A tyrosine in a loop of the target, a bacterial OmpA-like domain-containing protein, lies where the heavy and light chains of an antibody Fv both reach it. Every structure and binding verdict here is computed, and none has been checked by experiment.

Target sequence: MVIKEKIPEANIVLAGHTDSSGTEKYNDNLSLLRAKAVESYLKDKRGMPPDRIIVKGYGENAPIATNETKEGQARNRRVELLAAGKEGPAERLTP

Starting Fv: VH: QVQLVQSGAELKKPGSSVKVSCKASGYTITAFAVNWVKQAPGQGLEWIGRILPSKGRAHYNQDFKDKATLTVDKSTNTAYMELSSLRSEDTAVYYCARADNLYLVDWGQGTLVTVSS VL: DIQMTQSPSTLSASVGDRVTITCKASENNIHNLSWYQQKPGKAPKLLIYGVSNLQTGVPSRFSGSGSGTDFTLTISSLQPDDFATYYCGQADNYPDTFGQGTKVEVK

The predicted pose of the binder on its target:
Amino acid sequence: MVIKEKIPEANIVLAGHTDSSGTEKYNDNLSLLRAKAVESYLKDKRGMPPDRIIVKGYGENAPIATNETKEGQARNRRVELLAAGKEGPAERLTP
Amino acid sequence: QVQLVQSGAELKKPGSSVKVSCKASGYTITAFAVNWVKQAPGQGLEWIGRILPSKGRAHYNQDFKDKATLTVDKSTNTAYMELSSLRSEDTAVYYCARADNLYLVDWGQGTLVTVSS
Amino acid sequence: DIQMTQSPSTLSASVGDRVTITCKASENNIHNLSWYQQKPGKAPKLLIYGVSNLQTGVPSRFSGSGSGTDFTLTISSLQPDDFATYYCGQADNYPDTFGQGTKVEVK
Repeated sequence: MVIKEKIPEANIVLAGHTDSSGTEKYNDNLSLLRAKAVESYLKDKRGMPPDRIIVKGYGENAPIATNETKEGQARNRRVELLAAGKEGPAERLTP
Repeated sequence: QVQLVQSGAELKKPGSSVKVSCKASGYTITAFAVNWVKQAPGQGLEWIGRILPSKGRAHYNQDFKDKATLTVDKSTNTAYMELSSLRSEDTAVYYCARADNLYLVDWGQGTLVTVSS
Repeated sequence: DIQMTQSPSTLSASVGDRVTITCKASENNIHNLSWYQQKPGKAPKLLIYGVSNLQTGVPSRFSGSGSGTDFTLTISSLQPDDFATYYCGQADNYPDTFGQGTKVEVK
């Protein structure tokens, strides 16, 4: 997983997602854990203050590609970086 | 160019059922969730549910759990919504819509279902 | 369920006016707010996704902003094509919900 862009000044949201492998309940938890792993990285490696980060898991419910191919599944396994209250598009963070 | 084309208007009697179709072109219907939205005359938008094609499961607004049944036929690239035990308050335009991420990016033209005695 | 409350319900405006529509969420758990435009007899059309991102093909006079519970759609200079009803929507939290709508009509 690579963080390529500057951390925003405002609060950020880390939105975790999965492909459709496994149960919905498993993927709800996995998506949250995936986002928490990125949160830990931002705190430990980038010095991000803990109170600026919101973590949320979306499970398998918000695909951006088909889950019927390995390539599509890989695209769905992602953490998105959303800058709460800032202008501009959300960033995607992939493993 | 994604397109969702819905079946035509329906005039139904109370107690009957109706099945609305939503045929997709420009993409494979199983790739993304299909959402269904109700708009009663002169009213706003109300989410009915969505079907997650990878598992063939539907998730329903609790208000519609005993009213609507969502399915997909992969062979015809078509999503369906069946409404059962129709009542006058089921009179509305019903939309299907394709989700990309959390957003309803492509909408069908709508299907008017009128329930009258 | 997250209630989305729009203000105003109806807005009378003239071509060239700056129009502002607000959407207030009942809980601070909305991160991917969308805005939709609907004209009579037509399906809704996505305008803004992820609070502030302009959907492809939507004129740049439309913009979105906000955070927490308070979100805004702005039309910088109203055009004849913009008289319509506008809805905010969220799918961050089950069940998905929409605002009640804001009708923008000719003054």

Numbering runs sequentially along each chain, and binder residues are marked heavy or light. The tyrosine is target Y58, within a stretch from K56 to E68 that supplies much of the starting interface. Each candidate is built on the baseline, the best design so far, and compared with it.

Heavy L52 grazes target N61, while heavy K55 forms a salt bridge with target E60 and hydrogen bonds to the backbone of S20 and G22. Is heavy L52R/K55E predicted to bind better or worse than the baseline?

Result: Far worse, and the model cannot place it reliably. Reversing the charge at heavy 55 probably turns attraction to E60 into repulsion, though the arginine may share the blame.

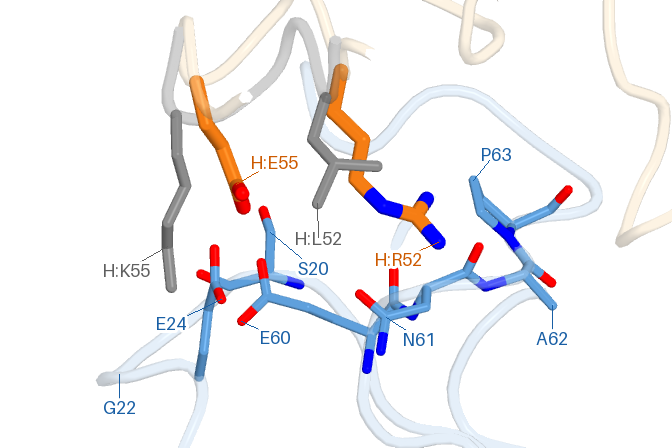
Heavy L52R/K55E laid onto the earlier pose near target S20, G22, E60 and N61, with old side chains gray, new ones orange and target residues blue. Only one of the repeated predictions is pictured each time, with dashes for its possible hydrogen bonds; the discussion ignores those that don't recur across predictions.

Heavy N101 makes a backbone hydrogen bond with target P63, touches I64 and hydrogen bonds to E80. Heavy L102 rests against target Y58 and A62. How does heavy N101D/L102S stack up on predicted binding?

Result: Far behind, with no trustworthy pose. Aspartate may repel E80, and serine is probably too small and polar to replace leucine's hydrophobic contact.

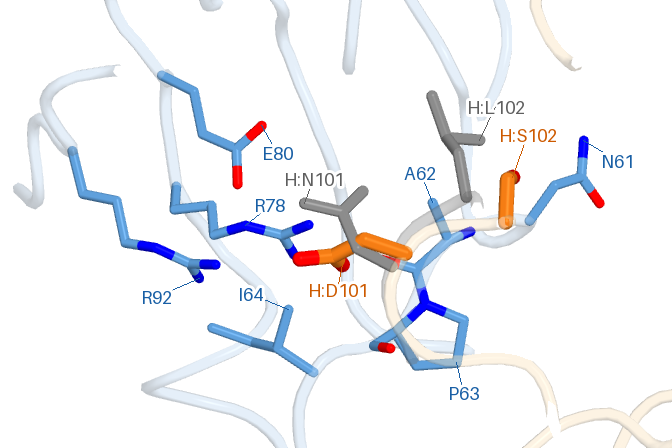
Heavy N101D/L102S laid onto the earlier pose near target A62, P63, I64 and E80.

Heavy T30 hydrogen bonds to target E68. Which way, if any, does heavy T30N move predicted binding?

Result: No real change. The asparagine only brushes E68, suggesting that this hydrogen bond contributes little. The baseline stays.

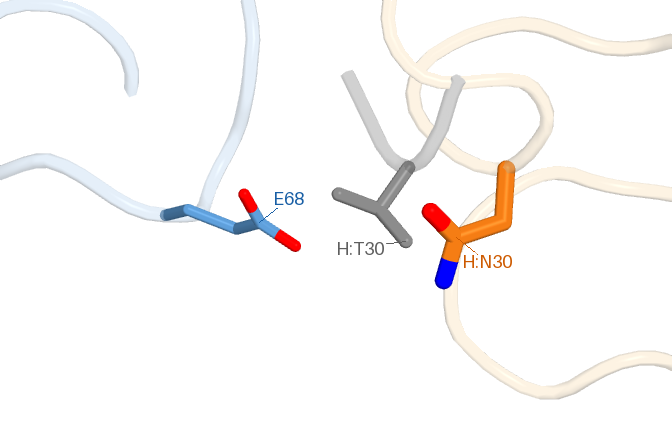
Heavy T30N beside target E68.

The backbone of light N29 hydrogen bonds to target K56, and light N53 touches target P89. How does light N29V/N53M affect the modelled bound state?

Result: It is essentially unaltered. Neither new residue keeps a lasting contact, but light I30 now meets target V13 and I54, which may compensate. Neither swap is kept.

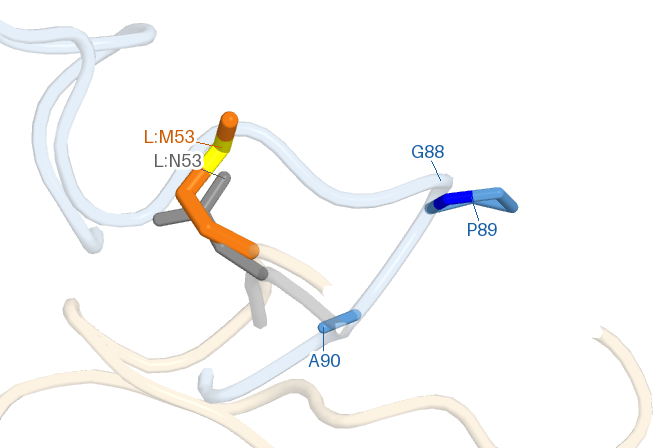
Light N53M near target G88, P89 and A90.

Heavy S54 only skims target S20. Is heavy S54I worth pursuing for predicted binding?

Result: Not for binding, which is about the same. Isoleucine reaches target E68, but a hydrocarbon side chain presumably gains little against a charged one.

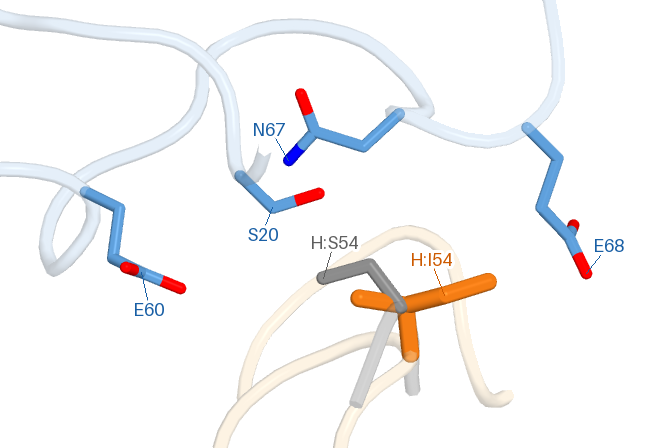
Heavy S54I near target S20, E60, N67 and E68.

Light N53 lies against target P89. Is predicted binding worse or better with light N53D?

Result: Neither. The similarly shaped aspartate keeps the P89 contact. With methionine also tolerated, this position appears to matter little, and the baseline stands.

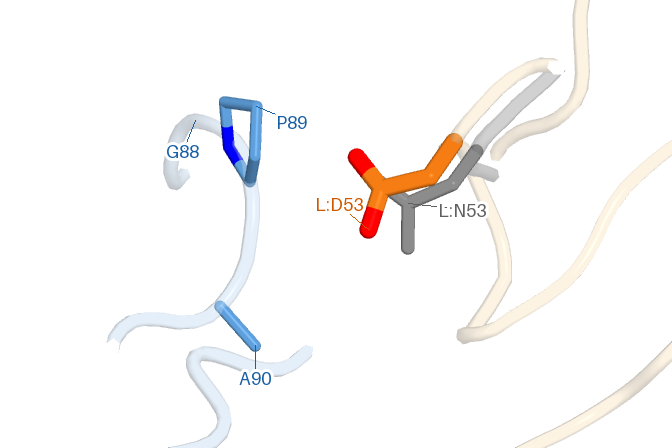
Light N53D near target G88, P89 and A90.

Heavy L52 grazes target N61, and heavy L102 sits against target Y58 and A62. Would heavy L52Q/L102W be expected to bind better or worse than the baseline?

Result: Far worse, with no dependable placement. Tryptophan may be too large for the space beside Y58, although its effect cannot be separated from glutamine's.

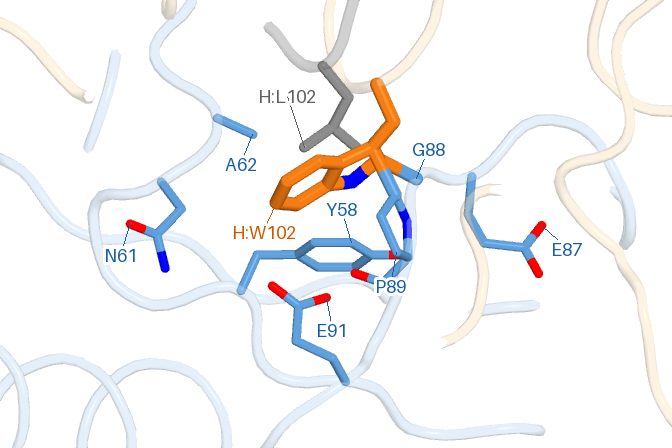
Heavy L102W near target Y58, N61 and A62.

Heavy H59 hydrogen bonds to target E24, and heavy N101 contacts target P63, I64 and E80. Where does heavy H59N/N101W stand against the baseline on predicted binding?

Result: Far behind, and its pose is uncertain. A bulky ring at heavy 101 could prevent the close backbone approach to P63, and the shorter asparagine may fall short of E24.

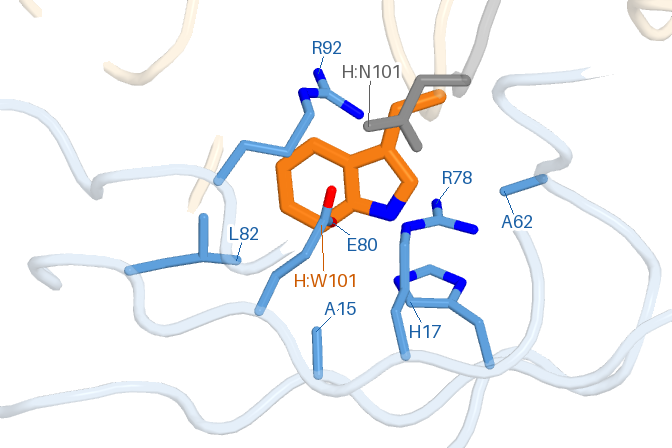
Heavy N101W near target A62, R78, E80 and L82.

Light H31 lies against V13 and I54 on the target's strands. In which direction, if any, does light H31Y shift predicted binding?

Result: Upward. Tyrosine contacts V13 and K56, and its larger ring probably covers the nonpolar parts of these side chains better than histidine can. This swap alone accounts for the gain and joins the baseline.

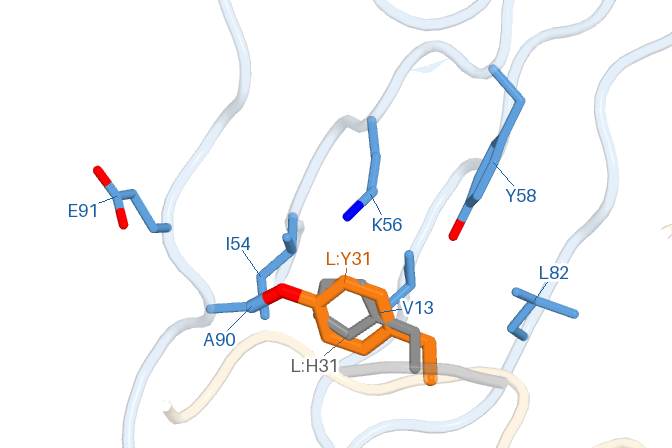
Light H31Y near target V13, I54, K56 and Y58.

In this baseline, heavy L52 touches target N61, and light N93 hydrogen bonds to target K56. What does heavy L52Y with light N93K do to the modelled bound state?

Result: It is destabilised. Tyrosine keeps the N61 contact, but lysine finds no steady partner, and light D92 trades its backbone bond to K56 for a salt bridge. A positive charge replacing a hydrogen-bond partner of K56 is the likelier cause.

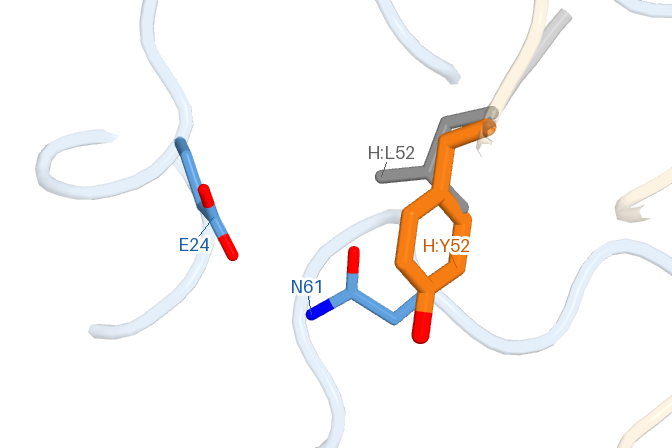
Heavy L52Y near target E24 and N61.

Heavy S54 now hydrogen bonds to target E60, while light N29 has no persistent contact. Does heavy S54L with light N29L merit pursuit on predicted binding?

Result: No, it is far worse. Heavy L54 gives up the E60 bond and touches target N67 and E68, light L29 stays unengaged, and light Y31 slips off K56. Since other hydrophobic swaps at both positions were tolerated earlier, the contacts do not explain so large a drop.

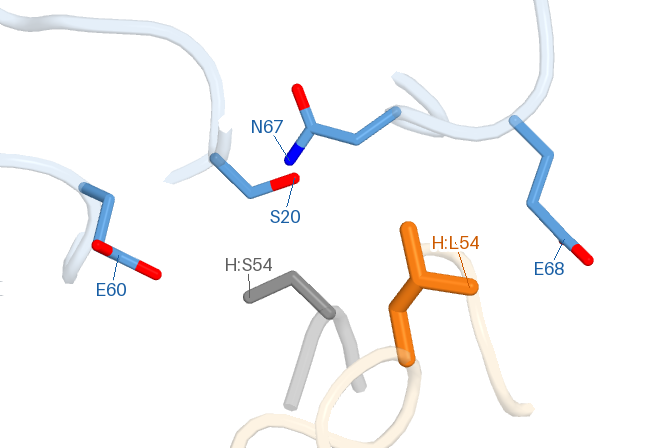
Heavy S54L near target S20, E60, N67 and E68.

Heavy A31 rests on target T66, and heavy D100 just brushes target P63 and I64. Is predicted binding worse or better with heavy A31S/D100V?

Result: Better, and both swaps enter the baseline. Serine keeps the T66 contact and adds a hydrogen bond to it. Valine remains marginal, though removing a charge beside nonpolar P63 and I64 may help. Neither can be credited alone.

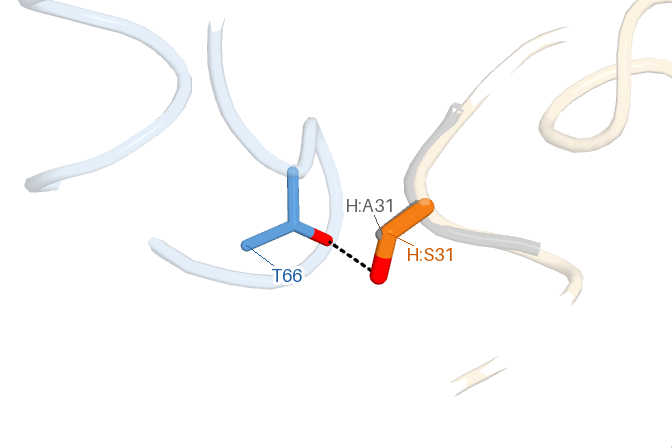
Heavy A31S beside target T66.

Heavy S31 touches and hydrogen bonds to target T66, and heavy F32 covers target I64 and A65. Should heavy S31F/F32Y be expected to bind better or worse than the baseline?

Result: Worse. Heavy F31 touches T66 and E68 but cannot make the serine's hydrogen bond, while heavy Y32 keeps the old contacts. The lost bond is a plausible cause, though tyrosine's hydroxyl may also suit this nonpolar patch poorly.

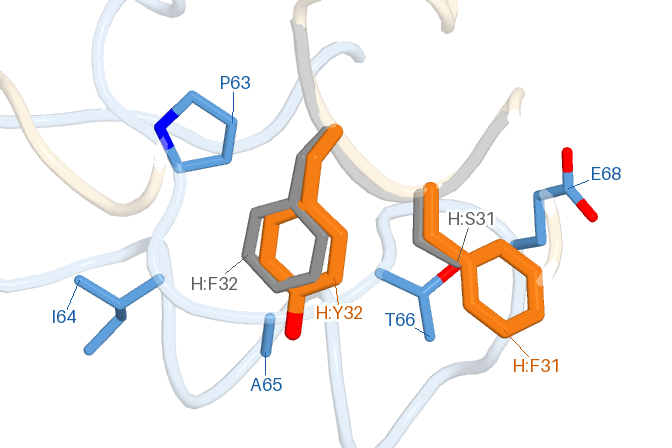
Heavy S31F/F32Y near target I64, A65, T66 and E68.

Heavy A33 makes no lasting contact, and heavy N101 still engages target P63, I64 and E80. How does heavy A33F/N101S compare on predicted binding?

Result: It comes out ahead, and both swaps are carried forward. The pose shifts, phenylalanine settles against target N61 and P63, and heavy R57 gains a salt bridge with target E60. Serine retains only the backbone bond to P63, so the other contacts at heavy 101 seem dispensable. The ring may fill empty space while the smaller serine allows the shift, but their contributions are not isolated.

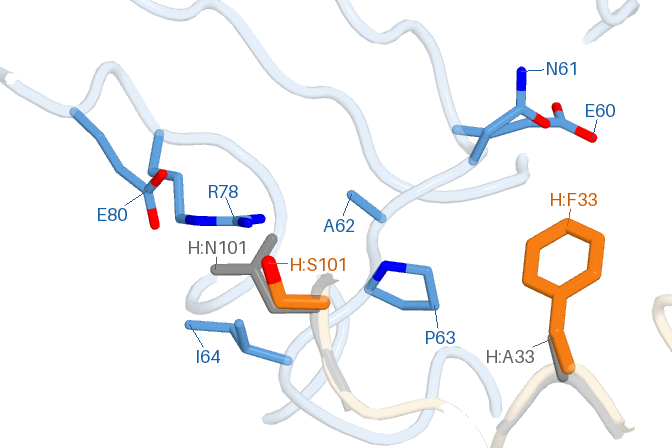
Heavy A33F/N101S near target N61, P63, I64 and E80.

Heavy L52 now just skims target E60, and heavy L102 still meets target Y58 and A62. Which way, if any, does predicted binding go with heavy L52Y/L102F?

Result: No clear change, so the baseline holds. Tyrosine touches target S20 and hydrogen bonds to N67, and phenylalanine adds target H17 to leucine's contacts. Light D92, however, loses its backbone bond to K56 and its packing against Y58, perhaps cancelling those gains.

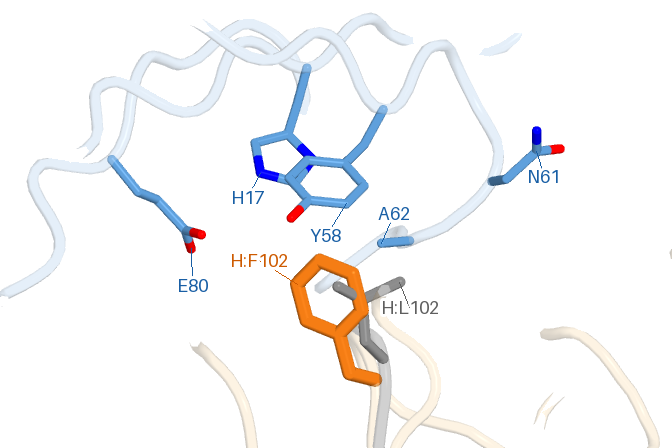
Heavy L102F near target H17, Y58 and A62.

Heavy L102 contacts target Y58 and A62, whereas light I30 has no regular partner. What is the impact of heavy L102F with light I30L on the modelled bound state?

Result: It is strongly destabilised. Phenylalanine keeps leucine's contacts and light L30 stays unengaged, but light D92 and N93 lose their hydrogen bonds to target K56, and light Y31 leaves target I54, which it touches in the baseline. Because the previous candidate tolerated phenylalanine, I30L may be disturbing the light-chain loops, though heavy L52Y could have masked a cost there.

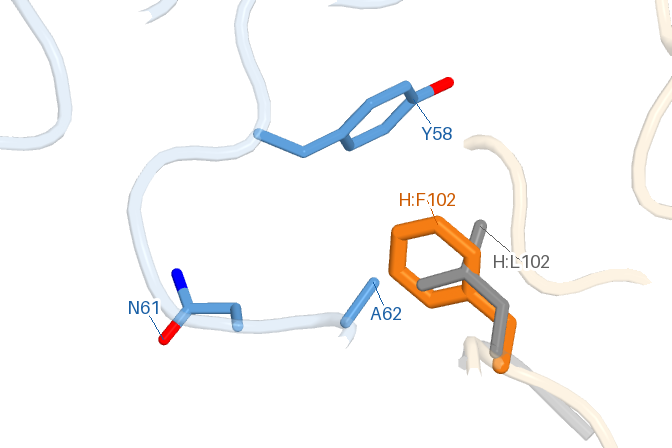
Heavy L102F near target Y58, N61 and A62.

Heavy F33 lies against target N61 and P63. Light D92 bonds through its backbone to target K56, and both touches and hydrogen bonds to Y58. Is heavy F33Y with light D92L worth pursuing for predicted binding?

Result: No, it is far worse. Tyrosine gains a hydrogen bond to N61 but leaves P63, and leucine is only loosely in touch with K56 and Y58. Losing the aspartate's polar hold probably matters, although either swap could contribute.

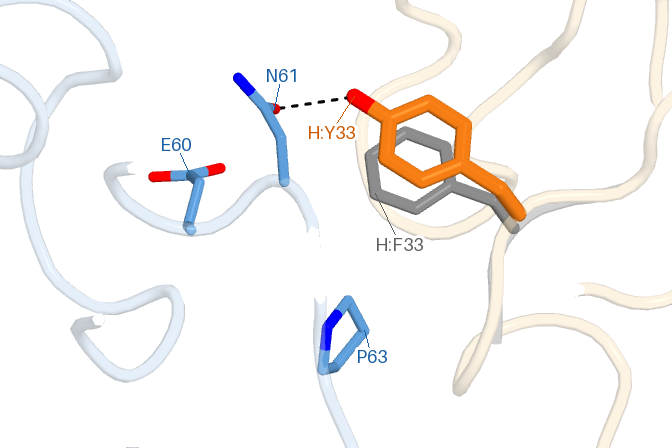
Heavy F33Y near target E60, N61 and P63.

The best design overall combines heavy A31S/A33F/D100V/N101S with light H31Y. It is predicted to bind far better than the start, and its interface is modelled with confidence.

Final Fv: VH: QVQLVQSGAELKKPGSSVKVSCKASGYTITSFFVNWVKQAPGQGLEWIGRILPSKGRAHYNQDFKDKATLTVDKSTNTAYMELSSLRSEDTAVYYCARAVSLYLVDWGQGTLVTVSS VL: DIQMTQSPSTLSASVGDRVTITCKASENNIYNLSWYQQKPGKAPKLLIYGVSNLQTGVPSRFSGSGSGTDFTLTISSLQPDDFATYYCGQADNYPDTFGQGTKVEVK

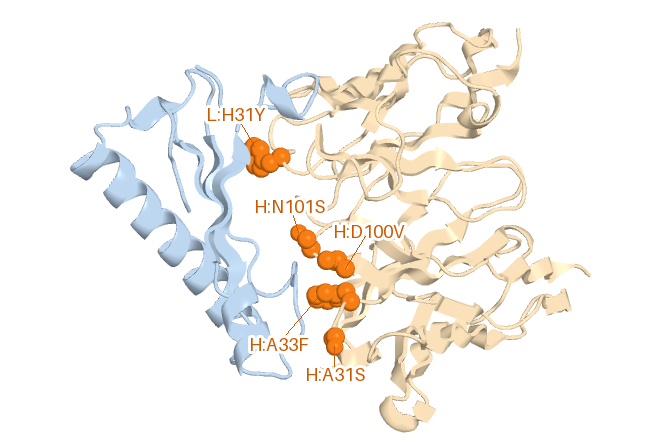
The final complex, with the target pale blue, the binder pale orange and side chains that differ from the start as orange spheres.

Along the target loop from N61 to T66, the predictions favor phenylalanines at heavy 32 and 33, a small hydrogen-bonding residue at heavy 31, valine at heavy 100, and a compact, neutral heavy 101 whose backbone can reach P63. Acidic target E24 and E60 are met by heavy K55 and R57, with heavy H59 also bonding to E24.

Around target Y58, they favor a medium-sized hydrophobe at heavy 102 and polar partners at light N32, D92 and N93, the latter two holding K56. Tyrosine at light 31, over target V13, I54 and K56, is the only gain traced to a single swap.

They argue against acids facing E60 or E80, lysine facing K56, tryptophan at heavy 101 or 102, and hydrophobic replacements for heavy S31 or light D92. Light I30 is best left alone. These cautions all come from paired swaps, so each remains an inference.